Side-chain replacements in a minibinder against a Rosistilla ASCH domain protein

An arginine projecting from a loop marked the binding site on the ASCH domain protein from Rosistilla. Nearby lay a histidine, a strand bearing glutamate and tyrosine, an arginine–serine pair, and an aromatic patch bordered by acidic residues. The binder, 72 residues long, met this surface mainly through its second helix and the following loop. All structures and outcomes here were computed rather than measured, and real binding may differ.

Target sequence: MSQPTRALSIRQPHAEAIMRGIKQIEYRSSATKIRERIYIYAALGRYDANDEAEWMDDYGITDVACDDLPRGVIVGTVELHDSNGGEWYLRRPQRATTLRKPENRANPVWFKPFG

Starting binder sequence: DGLSLEEIERRAEEVAEEFAALIRANAGTPRARRLFMRLFHILYEDYGIDENDPEAGAIIERILSRARELLR

Computed backbone of the complex, before any changes:
Amino acid sequence: MSQPTRALSIRQPHAEAIMRGIKQIEYRSSATKIRERIYIYAALGRYDANDEAEWMDDYGITDVACDDLPRGVIVGTVELHDSNGGEWYLRRPQRATTLRKPENRANPVWFKPFG
Amino acid sequence: DGLSLEEIERRAEEVAEEFAALIRANAGTPRARRLFMRLFHILYEDYGIDENDPEAGAIIERILSRARELLR
């Protein structure tokens, strides 16, 4: 498989935590059968500033403000390699060297950003 | 996806009801807050995110506001 086809839409700071390898388990309402390398799309939606700050602290991210994290762009890729109920297991994040806006409309949970 | 707003609300309410029971069972403990934060993450990321559909977000925020009251 030479290139991912689908993106997971997820808000900051979770997208950054994935790219840093800090967040290795993504929590969702159901299991997934998807087993592939996926794009991570950092969604435009915001959480309240206090909640964002709480997550930034929990992740130990202190070298950047959450407001300064990229949004509305593909930030990289990661391997979705297993699922246990609503726990989706991620590994081998690869940060994008160039931040690209998707060509197609972003949707929760999955969408195809290009093509 | 392709879920209508009514279906998003129905599914989000179902998840929130399950978490509400767990939060109440853990009232007064740190686990209750952790359960709320996980519900918060799930609802925002599964059902409420769409940069072109703020109505889903409003539904999710209303449901979460109700669930947050369980922490008081």

Each round was built on, and compared with, the best design up to that point, called the baseline. All replacements were in the binder.

Round 1. E45A and D46Q removed two adjacent carboxylates. Binder E45 had lain against target I10 and R11 and hydrogen-bonded to target Y47 and the R11 backbone, while D46 had formed a salt bridge with target R28 and hydrogen bonds with S29. When the binder was modified in this way, its predicted affinity fell sharply. The variant could not be placed reliably on the target, suggesting that at least one acid anchored the helix.

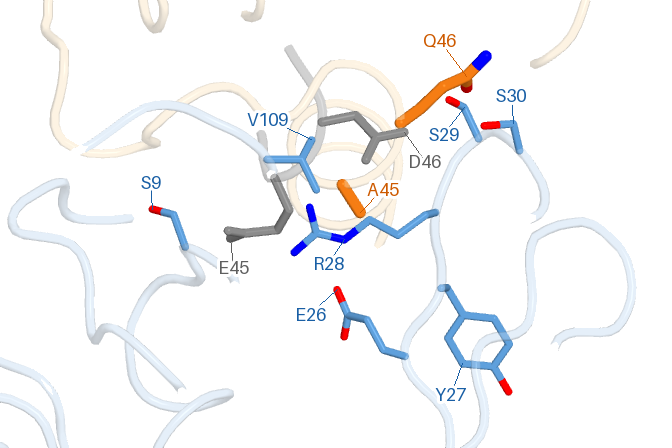
E45A and D46Q laid onto the earlier pose near target E26, Y27, R28 and S29, with old side chains in gray, new ones in orange and target residues in blue. Only one of the repeated predictions is pictured each time, with dashes for its possible hydrogen bonds; some don't hold up in repeat predictions, and the text doesn't count them.

Round 2. F40I replaced a ring that had rested on target Y47, D51 and W55. Once it was introduced, the design became a much tighter binder in the prediction and was adopted as the baseline. I40 kept both aromatic neighbours but no longer pressed on target D51. Binder E45 gained a salt bridge to target R11, and binder Y44 a backbone hydrogen bond to the same residue. The smaller hydrophobic side chain may have let the helix settle more favourably against that arginine.

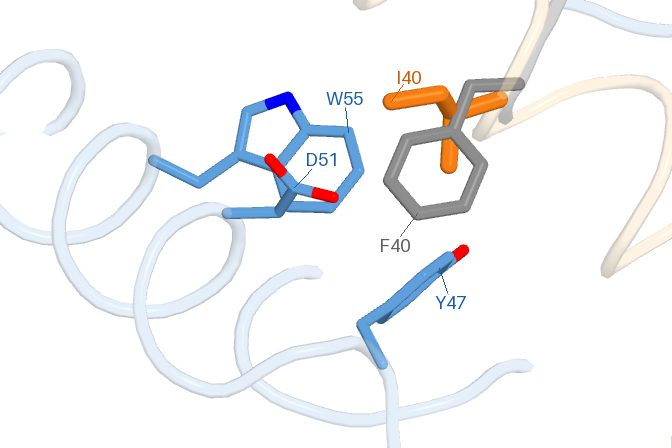
F40I beside target Y47, D51 and W55.

Round 3. D46P and R68L replaced the aspartate that held target R28 and S29, and a third-helix arginine that only grazed target D51. The variant probably bound far less strongly than the baseline, and no dependable model of its complex emerged. Proline lacks the carboxylate and tends to distort helices, making it the likelier cause, although neither replacement was tested alone.

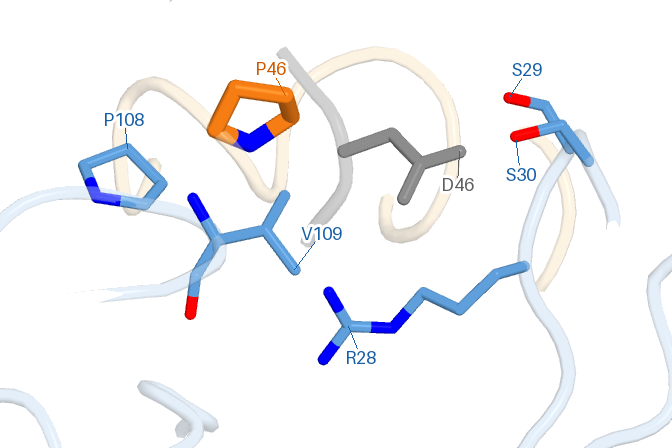
D46P laid onto the earlier pose near target R28, S29 and S30.

Round 4. R38M, D46L, N52H and R68E were combined. Binder R38 had packed against and hydrogen-bonded to target Y27, D46 had engaged target R28 and S29, and binder N52 and R68 had made little or no contact. The predicted outcome for binding was a steep decline. The variant's position was uncertain, but the loss of polar groups at binder positions 38 and 46 offered a plausible explanation.

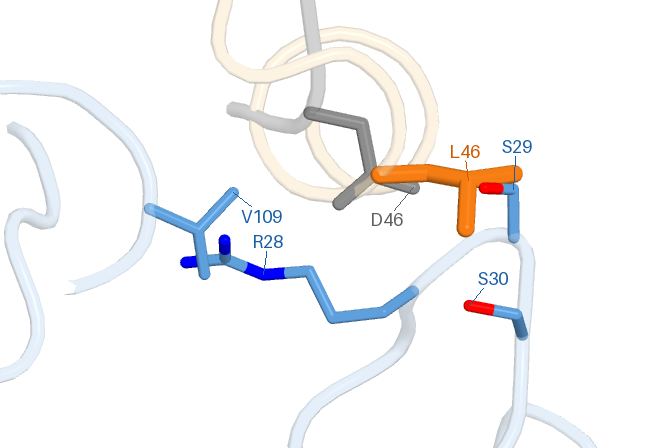
D46L laid onto the earlier pose near target R28, S29 and V109.

Round 5. M37R and D50E altered a methionine lying across target D51, E54 and W55, and a loop aspartate that brushed target R11. It seemed from the model that the variant bound less strongly than the baseline. R37 formed salt bridges with target E54 and D58 but gave up the packing, and E50 made only glancing contacts around target L44. Charge pairs, which compete with water, may have been a poor exchange for covering the tryptophan.

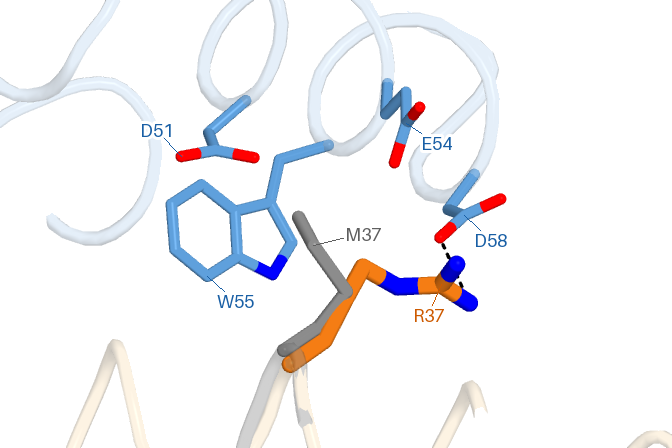
M37R among target D51, E54, W55 and D58.

Round 6. R33V and I40A shortened an arginine paired with target E54 and the isoleucine seated on target Y47 and W55. Through these replacements, the binder's computed affinity fell a long way. Both new side chains scarcely reached the former partners, and binder E45 lost its salt bridge to target R11. New links from binder E51 to target Y41 and from binder R68 to target D51 did not compensate. Together with round 2, this suggested that position 40 needed intermediate bulk, though the lost R33 salt bridge could also have mattered.

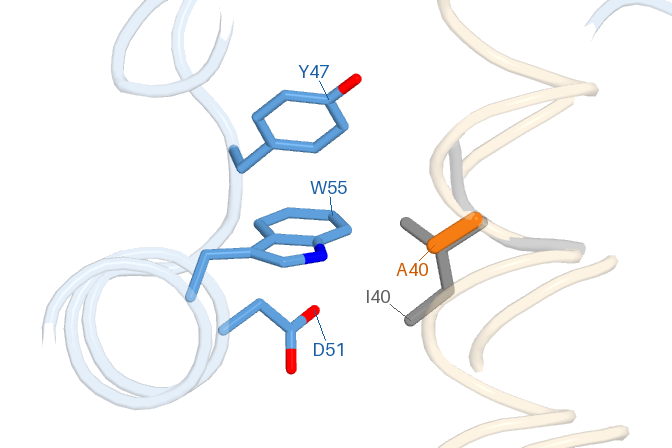
I40A beside target Y47, D51 and W55.

Round 7. I42W and E45Y put aromatic rings in place of an isoleucine lying along target Y27, R28 and S29, and the glutamate bonded to target R11 and Y47. Once they were introduced, the design was predicted to be a much weaker binder. No trustworthy arrangement of the complex was found. The rings may have crowded the site while also depriving target R11 of its countercharge.

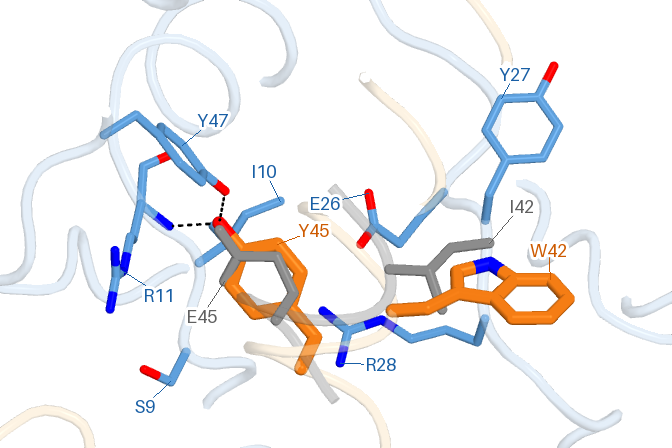
E45Y and I42W with target I10, R11, Y27, R28 and Y47.

Round 8. D46F and D50Y replaced two aspartates, the first bonded to target R28 and S29 and the second at the fringe of target R11. The variant was expected to bind far less strongly. F46 leaned on target S29 without any of the former polar bonds. Binder E45 switched its salt bridge from target R11 to R28, and binder Y44 lost its hydrogen bond to R11. Removing the acid at position 46 may thus have unsettled the neighbouring network too.

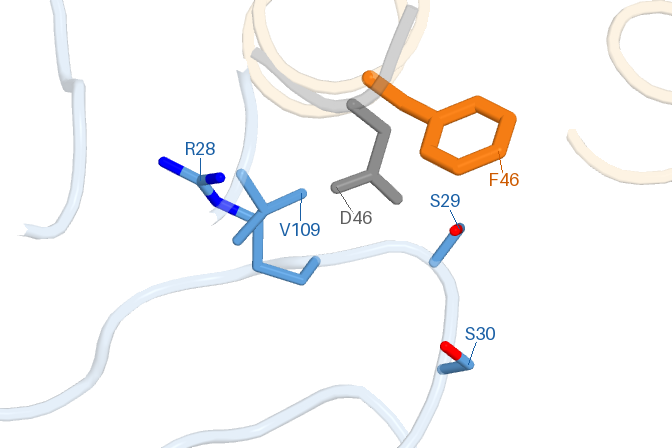
D46F near target R28, S29, S30 and V109.

Round 9. D50E alone lengthened the loop aspartate that had lightly touched target R11. The computed outcome for binding was essentially no change, and the baseline stood. E50 merely skimmed target G45 and P108, as suited a peripheral position. This pointed to M37R as the likely source of the decline in round 5.

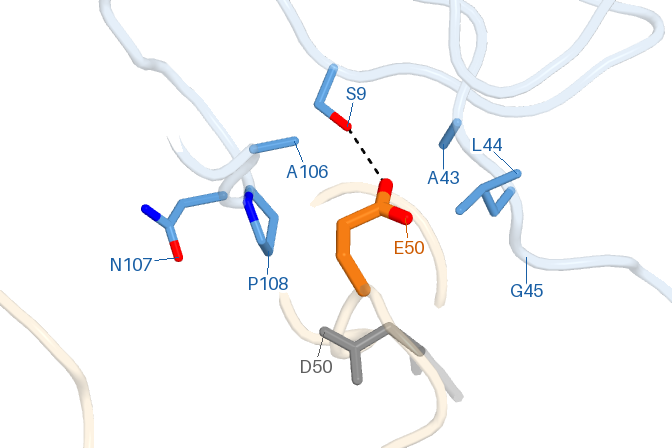
D50E near target L44, G45 and P108.

Round 10. H41I, E45V, I49W and N52Q were made together. Binder H41 had hydrogen-bonded to target H14, E26 and the Y27 backbone, and E45 had held target R11 and Y47. Binder I49 had reached R11 through its backbone, whereas N52 had no lasting partner. It seemed from the prediction that the variant bound far less strongly than the baseline. I41 rested on target H14 and W55, and V45 on target R28, while the two new loop residues made little or no contact. Nonpolar packing apparently could not stand in for the lost polar bonds.

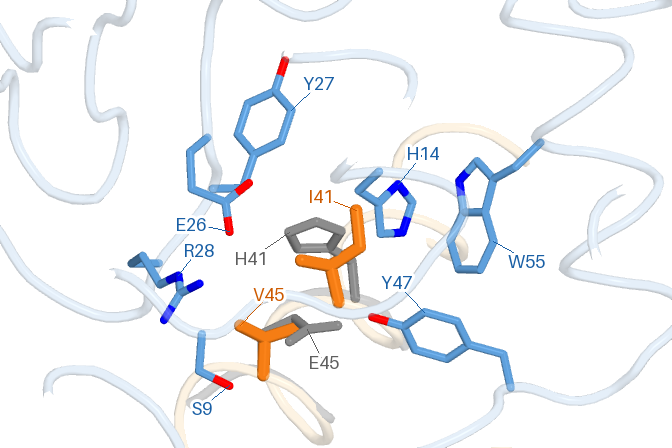
E45V and H41I with target H14, E26, Y27, R28 and W55.

Round 11. D46E and G48I extended the acid facing target R28 and S29, and replaced a loop glycine in faint contact with target R11 and P108. With the binder so modified, its predicted affinity rose, and both replacements entered the baseline. E46 kept the hydrogen bonds to target S29 but lost the salt bridge to R28. The I48 backbone hydrogen-bonded to target R11, and binder I49 settled against target P108. Replacing a flexible glycine may have steadied the loop, although the two contributions were not separated.

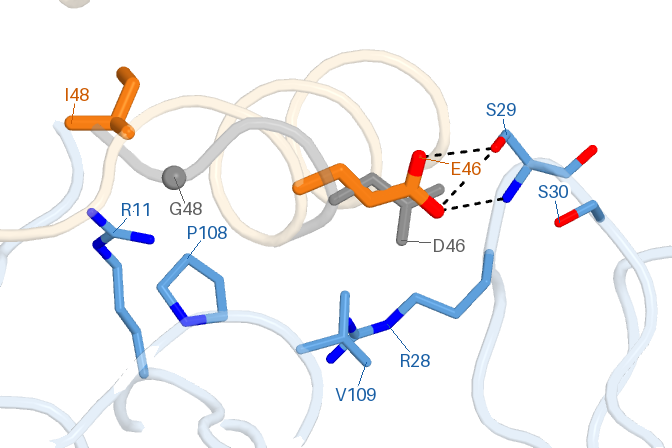
D46E and G48I near target R11, R28, S29 and P108.

Round 12. E46D and G57R shortened the acid bonded to target S29 and replaced a third-helix glycine that had no steady contact. Once they were introduced, the modelled design became neither a tighter nor a weaker binder, so the baseline was retained. D46 recovered the salt bridge to target R28, and R57 hydrogen-bonded to the backbone of target R46. The contacts did not explain why these additions brought no gain, but either acid appeared acceptable at binder position 46.

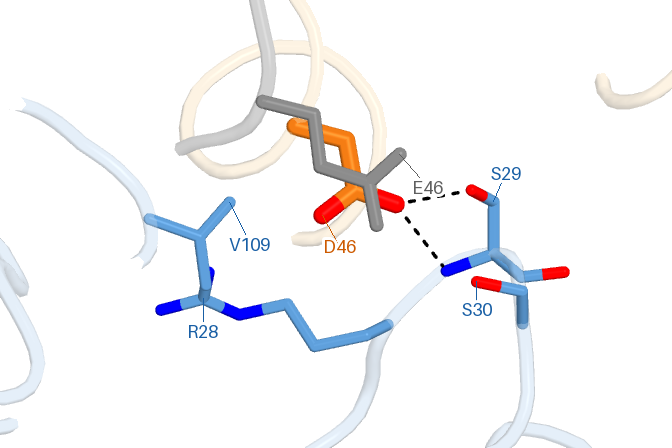
E46D near target R28, S29, S30 and V109.

Round 13. M37R, I40V, I42E and E45K changed much of the helix face. Binder M37 and I40 had covered the patch around target W55, I42 had lain along target Y27 to S29, and E45 had paired with target R11. The variant probably bound much less strongly, and its placement could not be established. Lysine at position 45 may have been repelled by target R11 and R28, with lost hydrophobic packing adding to the cost.

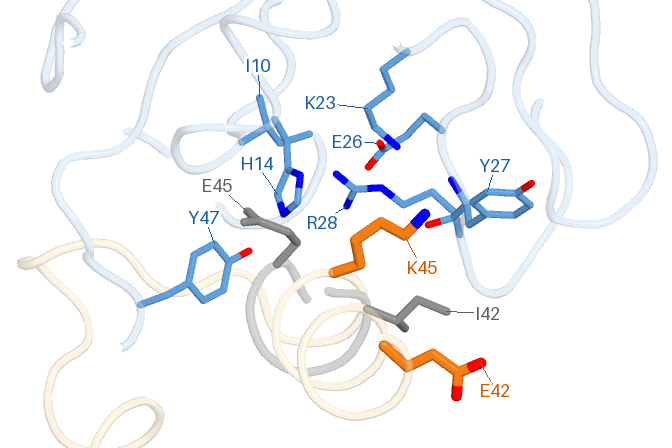
E45K and I42E with target H14, K23, E26, Y27 and R28.

Round 14. A single change, E45Y, was made at the glutamate that touched target I10 and bonded to target R11 and Y47. The predicted outcome for binding was a large decline. The tyrosine kept hydrogen bonds to target Y47 and the R11 backbone, and also reached target H14, E26 and R28. However, the salt bridge disappeared, as did the hydrogen bonds from binder H41 to the target Y27 backbone and from binder Y44 to target R11. Charge and fit seemed to matter more here than breadth of contact.

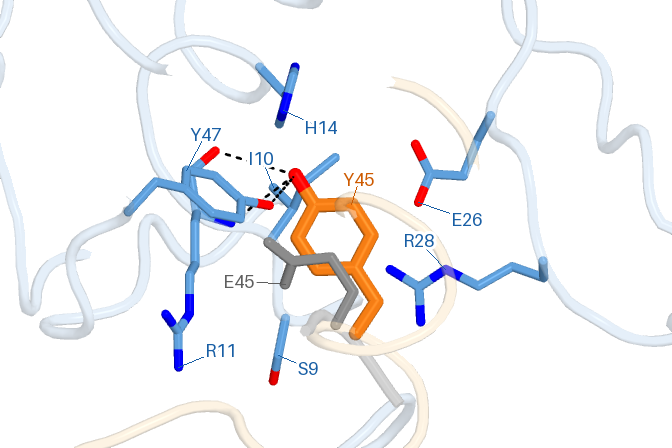
E45Y among target I10, R11, H14, E26, R28 and Y47.

Round 15. E46D, I49S, D50E and G57R were combined. Binder E46 had contacted target R28 and S29, I49 had rested on target P108, D50 had grazed target R11, and G57 had lacked a partner. It seemed from the model that the variant bound more strongly than the baseline, and all four replacements were kept. D46 and R57 made the same bonds as in round 12, S49 stayed against target P108, and E50 packed against target L44. Because the other replacements had been neutral in rounds 9 and 12, the small polar serine may have helped the loop adjust, but the gain could equally have required the combination.

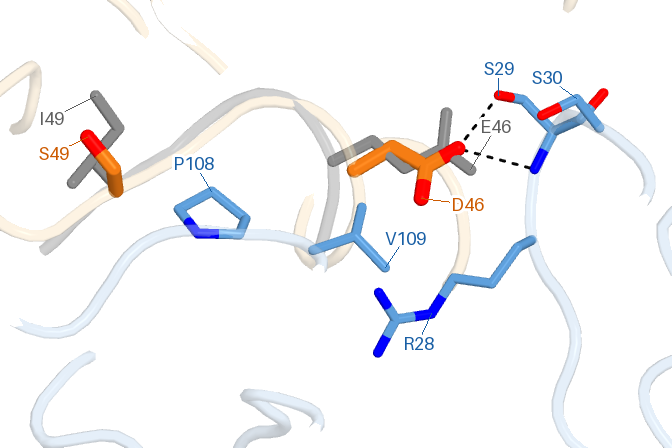
E46D and I49S near target R28, S29, P108 and V109.

Round 16. R33M, Y44F, D46M and Y47R were introduced together. Binder R33 had paired with target E54, Y44 had lain against target R11 and Y47, D46 had held target R28 and S29, and the binder's own Y47 had only brushed S29. The binder's predicted affinity fell steeply, and no reliable bound structure was obtained. The cause could not be isolated, but every earlier variant lacking an acid at position 46 had fared similarly.

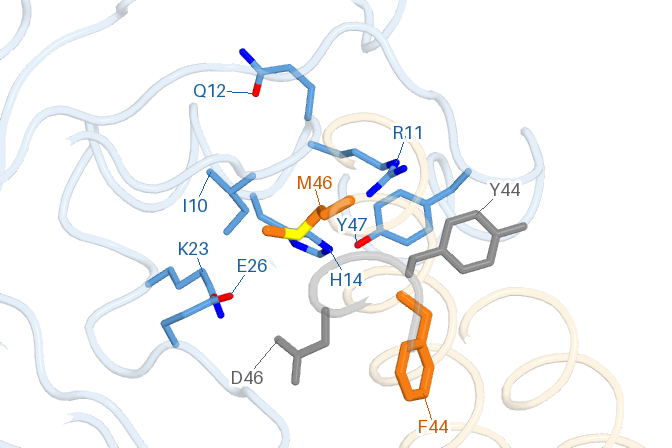
D46M and Y44F laid onto the earlier pose, with target I10, R11, H14, E26 and Y47.

Round 17. H41L replaced the histidine that both packed against and hydrogen-bonded to target H14, E26 and Y27. Once it was introduced, the design became a far weaker binder in the prediction. L41 found no stable contact, and binder R38 lost its hydrogen bond to target Y27. Although similar in size, a leucine side chain can neither donate nor accept hydrogen bonds, which probably left it ill suited to this polar part of the site.

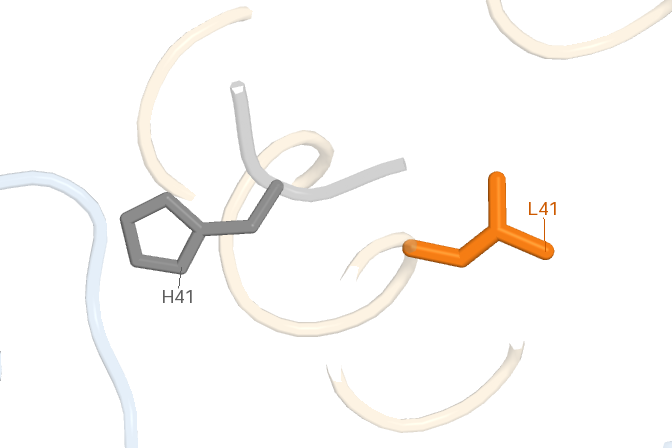
H41L, with the old binder laid onto the new pose.

The best design overall came from round 15. It differed from the start by F40I, G48I, I49S, D50E and G57R, with position 46 back to aspartate. It was predicted to bind far more strongly than the starting design, and its interface was modelled with confidence.

Final binder sequence: DGLSLEEIERRAEEVAEEFAALIRANAGTPRARRLFMRLIHILYEDYISEENDPEARAIIERILSRARELLR

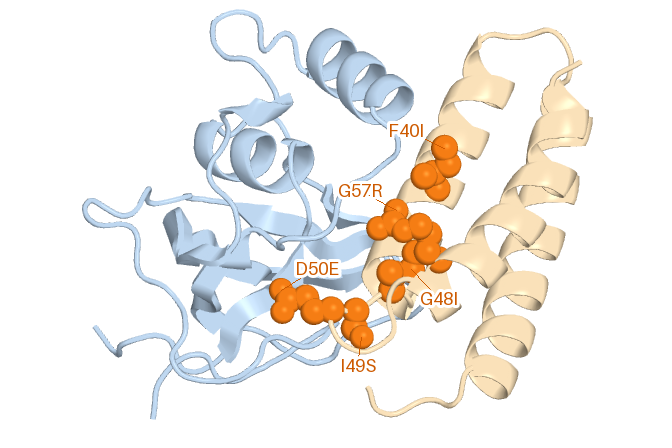
The whole final complex, with the target in pale blue, the binder in pale orange and the side chains that differ from the start as orange spheres.

The predictions favoured a binder helix with a polar centre: histidine at position 41 for target H14, E26 and Y27, glutamate at 45 for target R11 and Y47, and aspartate or glutamate at 46 for target R28 and S29. Single replacements supported the first two preferences, whereas the third rested on combined changes. Around this centre, the better designs covered the target W55 patch with methionine at 37 and isoleucine at 40. They also retained binder I42 and R38 against target Y27, binder Y44 against target R11, and binder R33 opposite target E54. The following loop was more adaptable, and did best with I48, S49 and E50, accompanied by R57 in the third helix.

The predictions disfavoured aliphatic residues at binder position 41, the loss of either acid at 45 or 46, and phenylalanine at 40. With less certainty, they also argued against alanine at 40 and against trading the packing of M37 for the salt bridges of an arginine.